Biochemist: The target is an Actinomycetes aspartate/glutamate racemase, or possibly one domain of it: MTTIGFLHTSAVHVPTFDGLTHQTWPLLATIHVVDETLLTQARAEGPEATRTAVLARLNELNYHGADIVCCTCSTIGDIAEQAEIDLPVFRVDRPMARRAVALGPRIGVVAALESTLKPTRDLIAQEAEAASIAISVELVVAGHSWSLFEAGDMEGYIRVITESALALEGRVDVIVLAQASMAPAERHLIGLSVPILSSPRLAVEHAATSSELTVPQRG

The starting design is a 68-residue minibinder: RLIIITPEERARLFSKIIAKLKEYLKENPDNTSSAKEIFNEIDFSDLSDVDEETLFWYFLFVYFDIFQ

A model of the two together, with the target as the first chain:
Amino acid sequence: MTTIGFLHTSAVHVPTFDGLTHQTWPLLATIHVVDETLLTQARAEGPEATRTAVLARLNELNYHGADIVCCTCSTIGDIAEQAEIDLPVFRVDRPMARRAVALGPRIGVVAALESTLKPTRDLIAQEAEAASIAISVELVVAGHSWSLFEAGDMEGYIRVITESALALEGRVDVIVLAQASMAPAERHLIGLSVPILSSPRLAVEHAATSSELTVPQRG
Amino acid sequence: RLIIITPEERARLFSKIIAKLKEYLKENPDNTSSAKEIFNEIDFSDLSDVDEETLFWYFLFVYFDIFQ
Repeated sequence: MTTIGFLHTSAVHVPTFDGLTHQTWPLLATIHVVDETLLTQARAEGPEATRTAVLARLNELNYHGADIVCCTCSTIGDIAEQAEIDLPVFRVDRPMARRAVALGPRIGVVAALESTLKPTRDLIAQEAEAASIAISVELVVAGHSWSLFEAGDMEGYIRVITESALALEGRVDVIVLAQASMAPAERHLIGLSVPILSSPRLAVEHAATSSELTVPQRG
Repeated sequence: RLIIITPEERARLFSKIIAKLKEYLKENPDNTSSAKEIFNEIDFSDLSDVDEETLFWYFLFVYFDIFQ
């Protein structure tokens, strides 16, 4: 039985990713490790400071039988992918970045955290280089939106994210919602002249189809 | 914190939670309660073998899926 592991920095992601797995690949088990201190440390000391702690959490997922691990925190995603562990690990936003490069070449990125900007731009650049596609990236920080998320005001958070995405229309060919928590904004952006991408569904699809068991998506 | 979720337990949990929330909303058509308030009002005694945190996480997913 294939098991998808998740490394989260917020407990709010557990029902999202398990539920998405259930909707499309209901026979796959999920295991989750939540460690909020990883994001706190990355913001205070930089993501490189989290290397030892991230490896320990990935080893925990490996020990409990994860066949592949998705790190759902964009800020530490590169650290997770770099971990020296005999386990496939990918950051939640890599499948989304790959899709964005294919839809480009002008890519708009909405982030809630300044600490997400460089990792996201670097990821998109990596995927563009791998595809030999020239792209440009416009970055927008949705000011003060993260404090709404931390306060549990998801409606306010999503409203600010939606407004930031709308401001990019007309200047880009595709809009990327850089953080997994932003996915609910998609429903408010139906009808924009450009595609809107979020990470969770694409990440679950990648995890489920990267095992040796291929399961068609039912959308 | 570590959480392990099997497909069989997940399917059972989703099925029961969906049925309970739909019944609650049918009985409370003018609902103004929050997700947590609704969770605390629903009788989950037939799922007492599931720890409350895990049960609440599954409830939240169902709740947001219905209210999207």

Where does it sit?

Structural biologist: Its first strand pairs with the target strand running from Thr30 to Val34, while its helices cover the target helix bearing Pro15, Asp18 and His22. Every structure, gain, loss and tie here is computed rather than measured. Each candidate is compared with the best design so far, the incumbent.

Biochemist: What does W57Y do?

Structural biologist: Binder Trp57, in the third helix, rests on target Pro15. The replacement is predicted to improve binding and becomes the incumbent. Tyrosine keeps Pro15 and adds target Val12, so the smaller ring may fit this nonpolar patch better, although binder Arg10 loses its salt bridge to target Asp18.

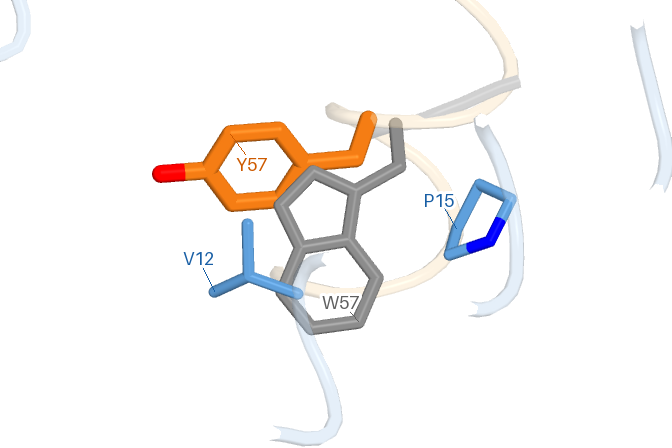
W57Y beside target Val12 and Pro15, with the old side chain gray, the new one orange and target residues blue. The close-ups each come from a single predicted structure, whose polar contacts are dashed; the text goes by what most predictions agree on, which may be fewer bonds.

Biochemist: And S34F?

Structural biologist: Binder Ser34, in a loop, grazes target Glu155. Binding is predicted to stay about the same, so the incumbent stands. The phenylalanine finds no lasting partner.

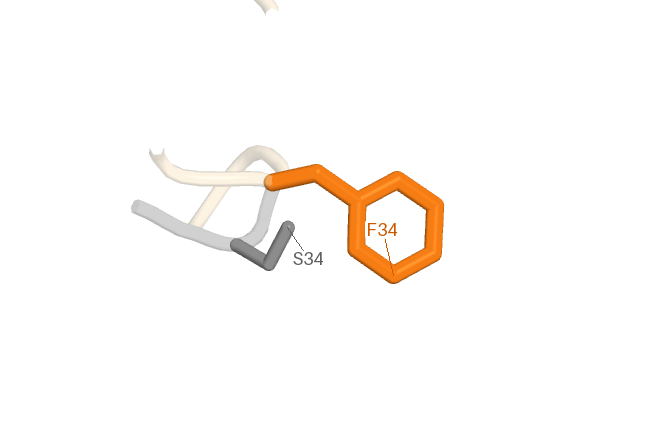
S34F, with no target residue close enough to draw.

Biochemist: What about I4P/Y58V/Q68M?

Structural biologist: The binder's strand residue Ile4 lies against target Ile31, and its terminal Gln68 against target Arg187. Binder Tyr58 contacts target Pro15 and hydrogen-bonds to Asp18. This candidate is predicted to impair binding severely, and no reliable pose emerges. Proline could disrupt the strand and valine lacks tyrosine's hydroxyl, but their effects cannot be separated.

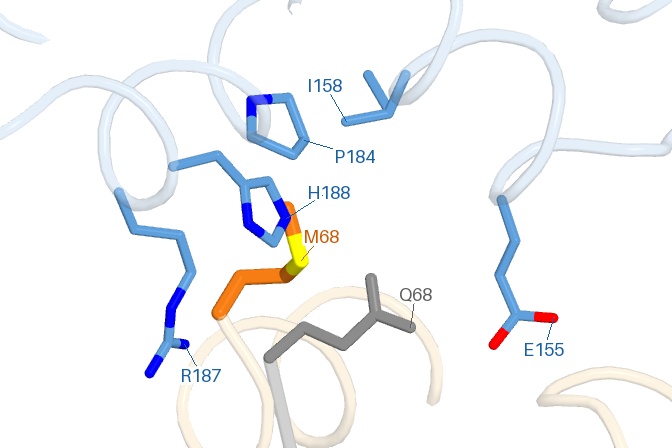
Q68M laid onto the incumbent's pose, near target Glu155, Ile158, Pro184, Arg187 and His188.

Biochemist: How does R1M/A35W/Q68D fare?

Structural biologist: Binder Arg1 pairs with the backbone of target Val34, binder Ala35 makes a backbone hydrogen bond to target Glu155, and binder Gln68 meets target Arg187. The set is predicted to impair binding. Methionine keeps the pairing, tryptophan reaches target Gly152 and Met154 instead, and aspartate stays against Arg187. No single culprit stands out.

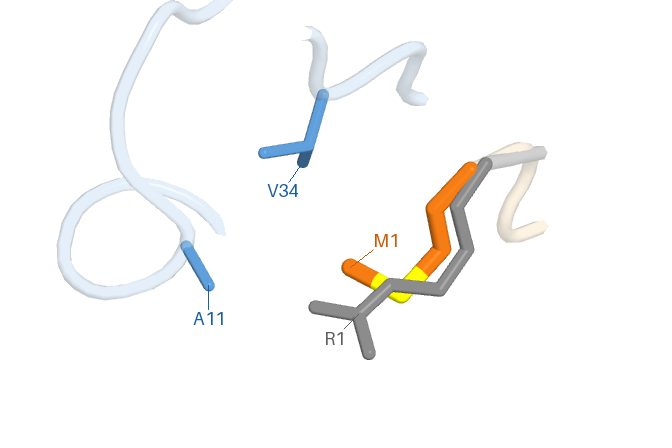
R1M beside target Ala11 and Val34.

Biochemist: And R1Q/L60D/I66L?

Structural biologist: Binder Arg1 pairs with target Val34, binder Leu60 leans on target Met154, and binder Ile66 has no regular partner. These too are predicted to impair binding. The pairing survives and Leu66 stays uninvolved, but Asp60 hardly reaches Met154. Losing that nonpolar contact may contribute.

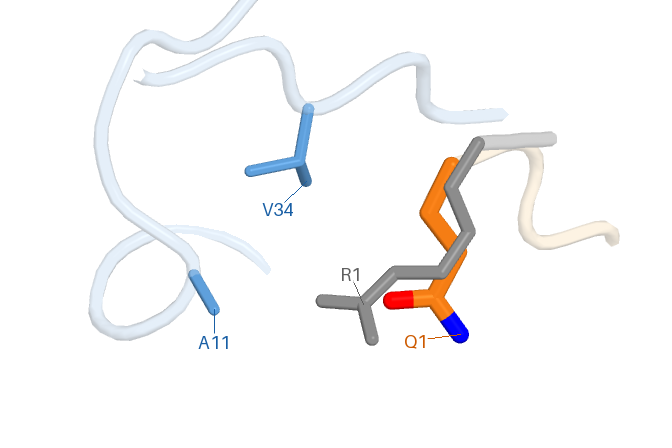
R1Q beside target Ala11 and Val34.

Biochemist: What happens with A35G/Y58K/I66V?

Structural biologist: Binder Ala35 bonds to target Glu155, binder Tyr58 engages target Pro15 and Asp18, and binder Ile66 makes no stable contact. The combination is predicted to impair binding greatly, leaving the pose uncertain. Lysine might complement Asp18's charge, but it probably cannot replace the ring's packing. Glycine may also loosen the binder's second helix.

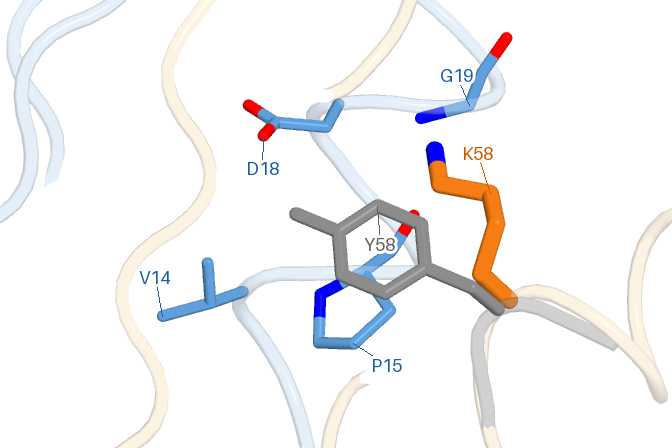
Y58K laid onto the incumbent's pose, near target Val14, Pro15, Asp18 and Gly19.

Biochemist: And P7K/R10Q/F64M?

Structural biologist: In the binder's first helix, Pro7 touches target Leu27 and Ala29, while Arg10 lies along target Asp18 and His22 and bonds to the backbone of Pro26 and Leu28. Binder Phe64 covers target Met154, Glu155, Ile158 and Pro184, with a backbone bond to Arg187. Together, the replacements are predicted to impair binding sharply. Lys7 takes over Arg10's backbone bonds, Gln10 holds Asp18 but loses His22, and Met64 keeps only Ile158. Reduced packing is a plausible cause.

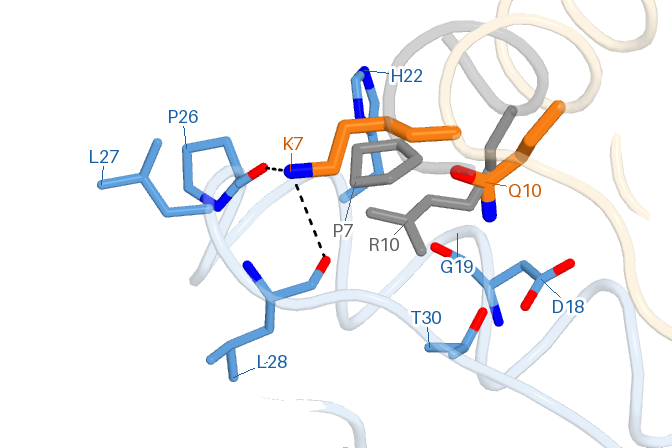
R10Q and P7K near target Asp18, Gly19, His22, Pro26, Leu27, Leu28 and Thr30.

Biochemist: What does R10Q do alone?

Structural biologist: Binder Arg10 links target Asp18 and His22 with the neighboring loop. Glutamine is predicted to impair binding heavily even by itself, and no dependable pose remains. It may be unable to span Asp18 and His22.

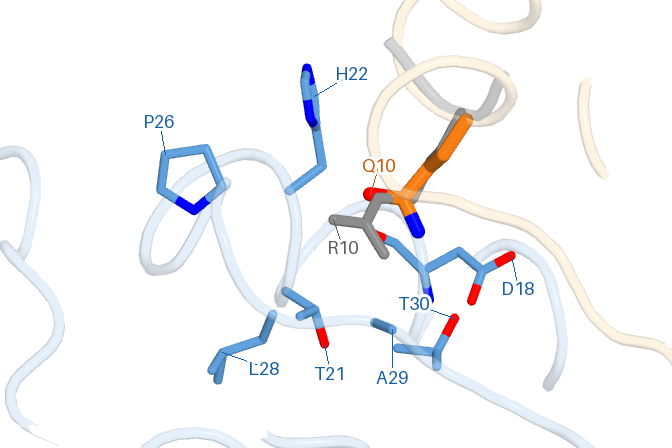
R10Q near target Asp18, Thr21, His22, Pro26, Leu28, Ala29 and Thr30.

Biochemist: How about A35K?

Structural biologist: Binder Ala35 reaches target Glu155 through a backbone bond. Lysine is predicted to leave binding essentially unchanged and is not kept. It forms a salt bridge with Glu155, perhaps too exposed to water to add much.

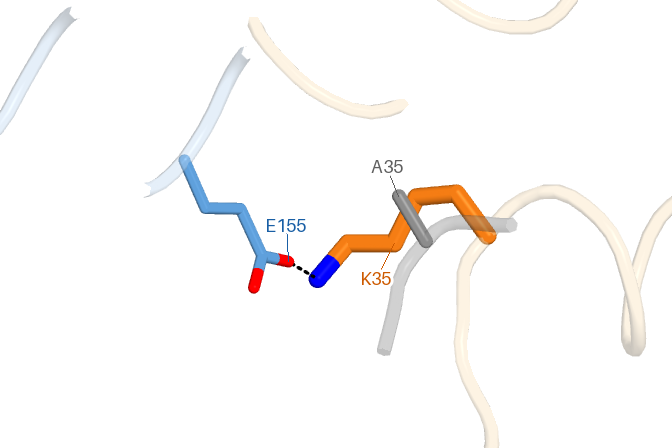
A35K beside target Glu155.

Biochemist: And R1K/A11T/Y58E?

Structural biologist: Binder Arg1 pairs with target Val34, binder Ala11 brushes target His22, and binder Tyr58 sits on target Pro15 and Asp18. This set is predicted to impair binding drastically, with no trustworthy pose. Glutamate could be repelled by Asp18, though its role is not isolated.

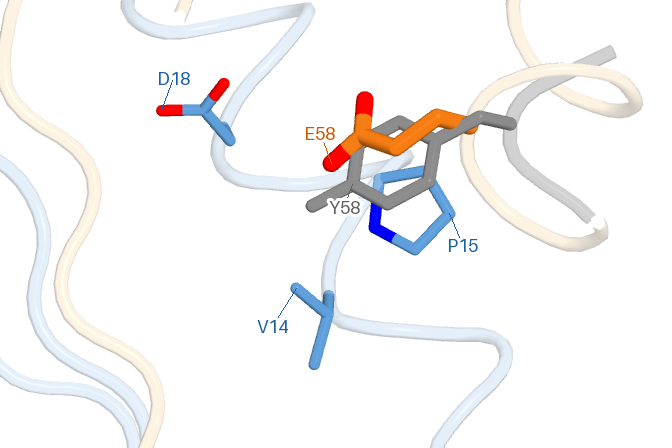
Y58E near target Val14, Pro15 and Asp18.

Biochemist: What about F14Y?

Structural biologist: Binder Phe14 lies across target Asp18, Gly19 and His22. Adding the hydroxyl is predicted to impair binding substantially. Tyrosine bonds to the backbone of target Pro15 and Gly19 but no longer packs against Asp18 or His22. Accommodating the polar group may displace the ring.

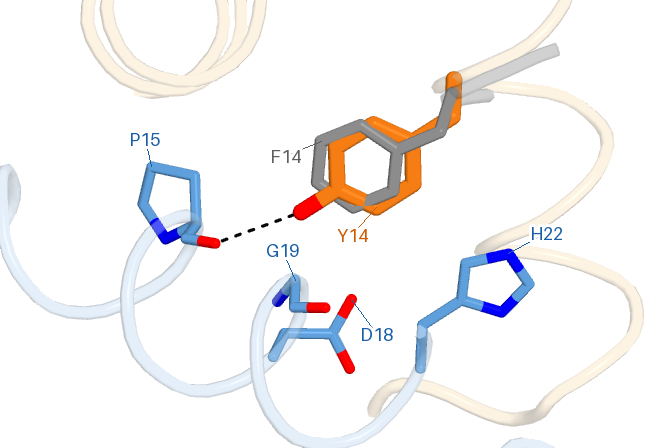
F14Y near target Pro15, Asp18, Gly19 and His22.

Biochemist: And I5V/R10H/F61H?

Structural biologist: Binder Ile5 now only skims target Asp18 and Thr30. Binder Arg10 spans target Asp18, His22 and the loop, and binder Phe61 rests on target Gly19 and Leu20. The candidate is predicted to improve binding and becomes the incumbent.

Val5 packs against Asp18 and pairs with Thr30's backbone. His10 gives up the loop but keeps both helix contacts and hydrogen-bonds to Asp18, while His61 moves onto target Pro15. Binder Phe14 loses its contacts, and binder Glu53 meets target Ala11, close to the like-charged Glu36. The smaller side chains may let the binder settle differently, but this result credits none individually.

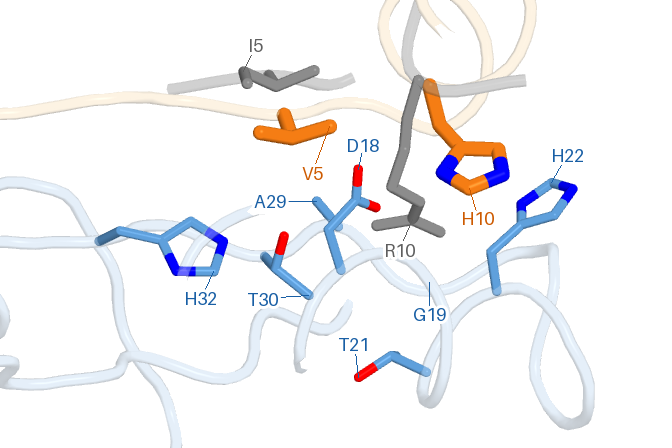
R10H and I5V near target Asp18, Gly19, Thr21, His22, Ala29, Thr30 and His32.

Biochemist: What does R1M do on this incumbent?

Structural biologist: Binder Arg1 still pairs with target Val34. Methionine is predicted to impair binding greatly. It preserves the pairing and even adds packing against Val34, so the contacts do not explain the loss.

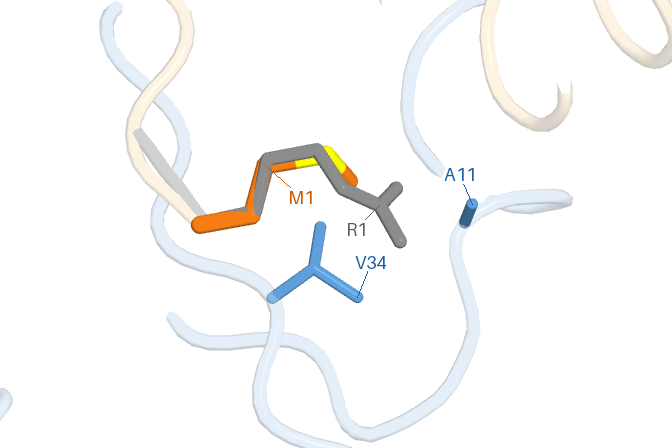
R1M alone, beside target Ala11 and Val34.

Biochemist: And R1M/V5N/H61F?

Structural biologist: Binder Arg1 and Val5 pair with target Val34 and Thr30, Val5 also touches target Asp18, and binder His61 rests on target Pro15. These replacements are predicted to impair binding, though less than R1M alone. Both pairings persist, and Asn5 hydrogen-bonds to Asp18. Phe61 shifts to target Thr16, Gly19, Leu20 and Gln23, while binder Glu53 and Tyr57 leave target Ala11, suggesting a less favorable helix placement.

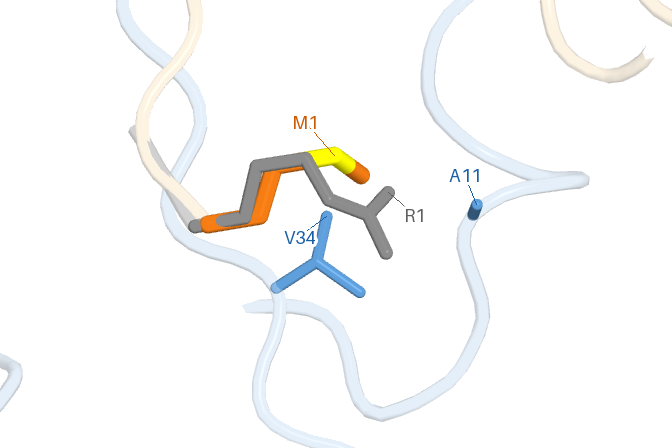
R1M from R1M/V5N/H61F, beside target Ala11 and Val34.

Biochemist: What about H61F alone?

Structural biologist: Binder His61 sits against target Pro15. Restoring phenylalanine is predicted to impair binding severely. The ring moves to target Thr16, Gly19 and Leu20, while binder Glu53 loses target Ala11 and binder Tyr58 loses target Val14. Histidine therefore matters in this background, perhaps by seating the third helix.

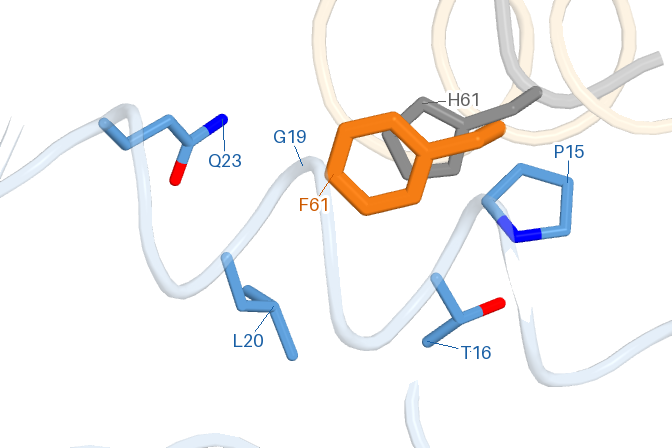
H61F near target Pro15, Thr16, Gly19, Leu20 and Gln23.

Biochemist: Which design comes out best?

Structural biologist: The one carrying I5V/R10H/W57Y/F61H, which is predicted to improve binding greatly over the start and has a confidently modelled interface: RLIIVTPEEHARLFSKIIAKLKEYLKENPDNTSSAKEIFNEIDFSDLSDVDEETLFYYFLHVYFDIFQ

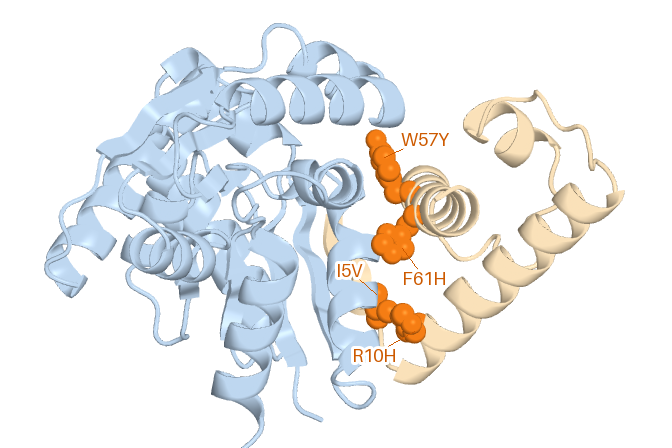
The final complex, with the target pale blue, the binder pale orange and the changed side chains as orange spheres.

Biochemist: So what does this target want?

Structural biologist: The predictions favor a binder strand whose positions 1, 3 and 5 pair with target Val34, His32 and Thr30, with arginine at 1 and compact valine at 5. Around target Pro15 they favor rings: binder Tyr57, Tyr58 and His61. Target Asp18 takes hydrogen bonds from binder Tyr58 and His10, which also reaches target His22. Binder Pro7 and Phe64 add nonpolar packing near target Leu27 and Met154, though neither is changed alone.

They disfavor binder Met1, Gln10, Tyr14 and, in the final background, Phe61. Replacing Tyr58 looks risky, although that evidence comes only from combinations. Neither a bulky ring at binder position 34 nor a salt bridge from position 35 brings a predicted gain.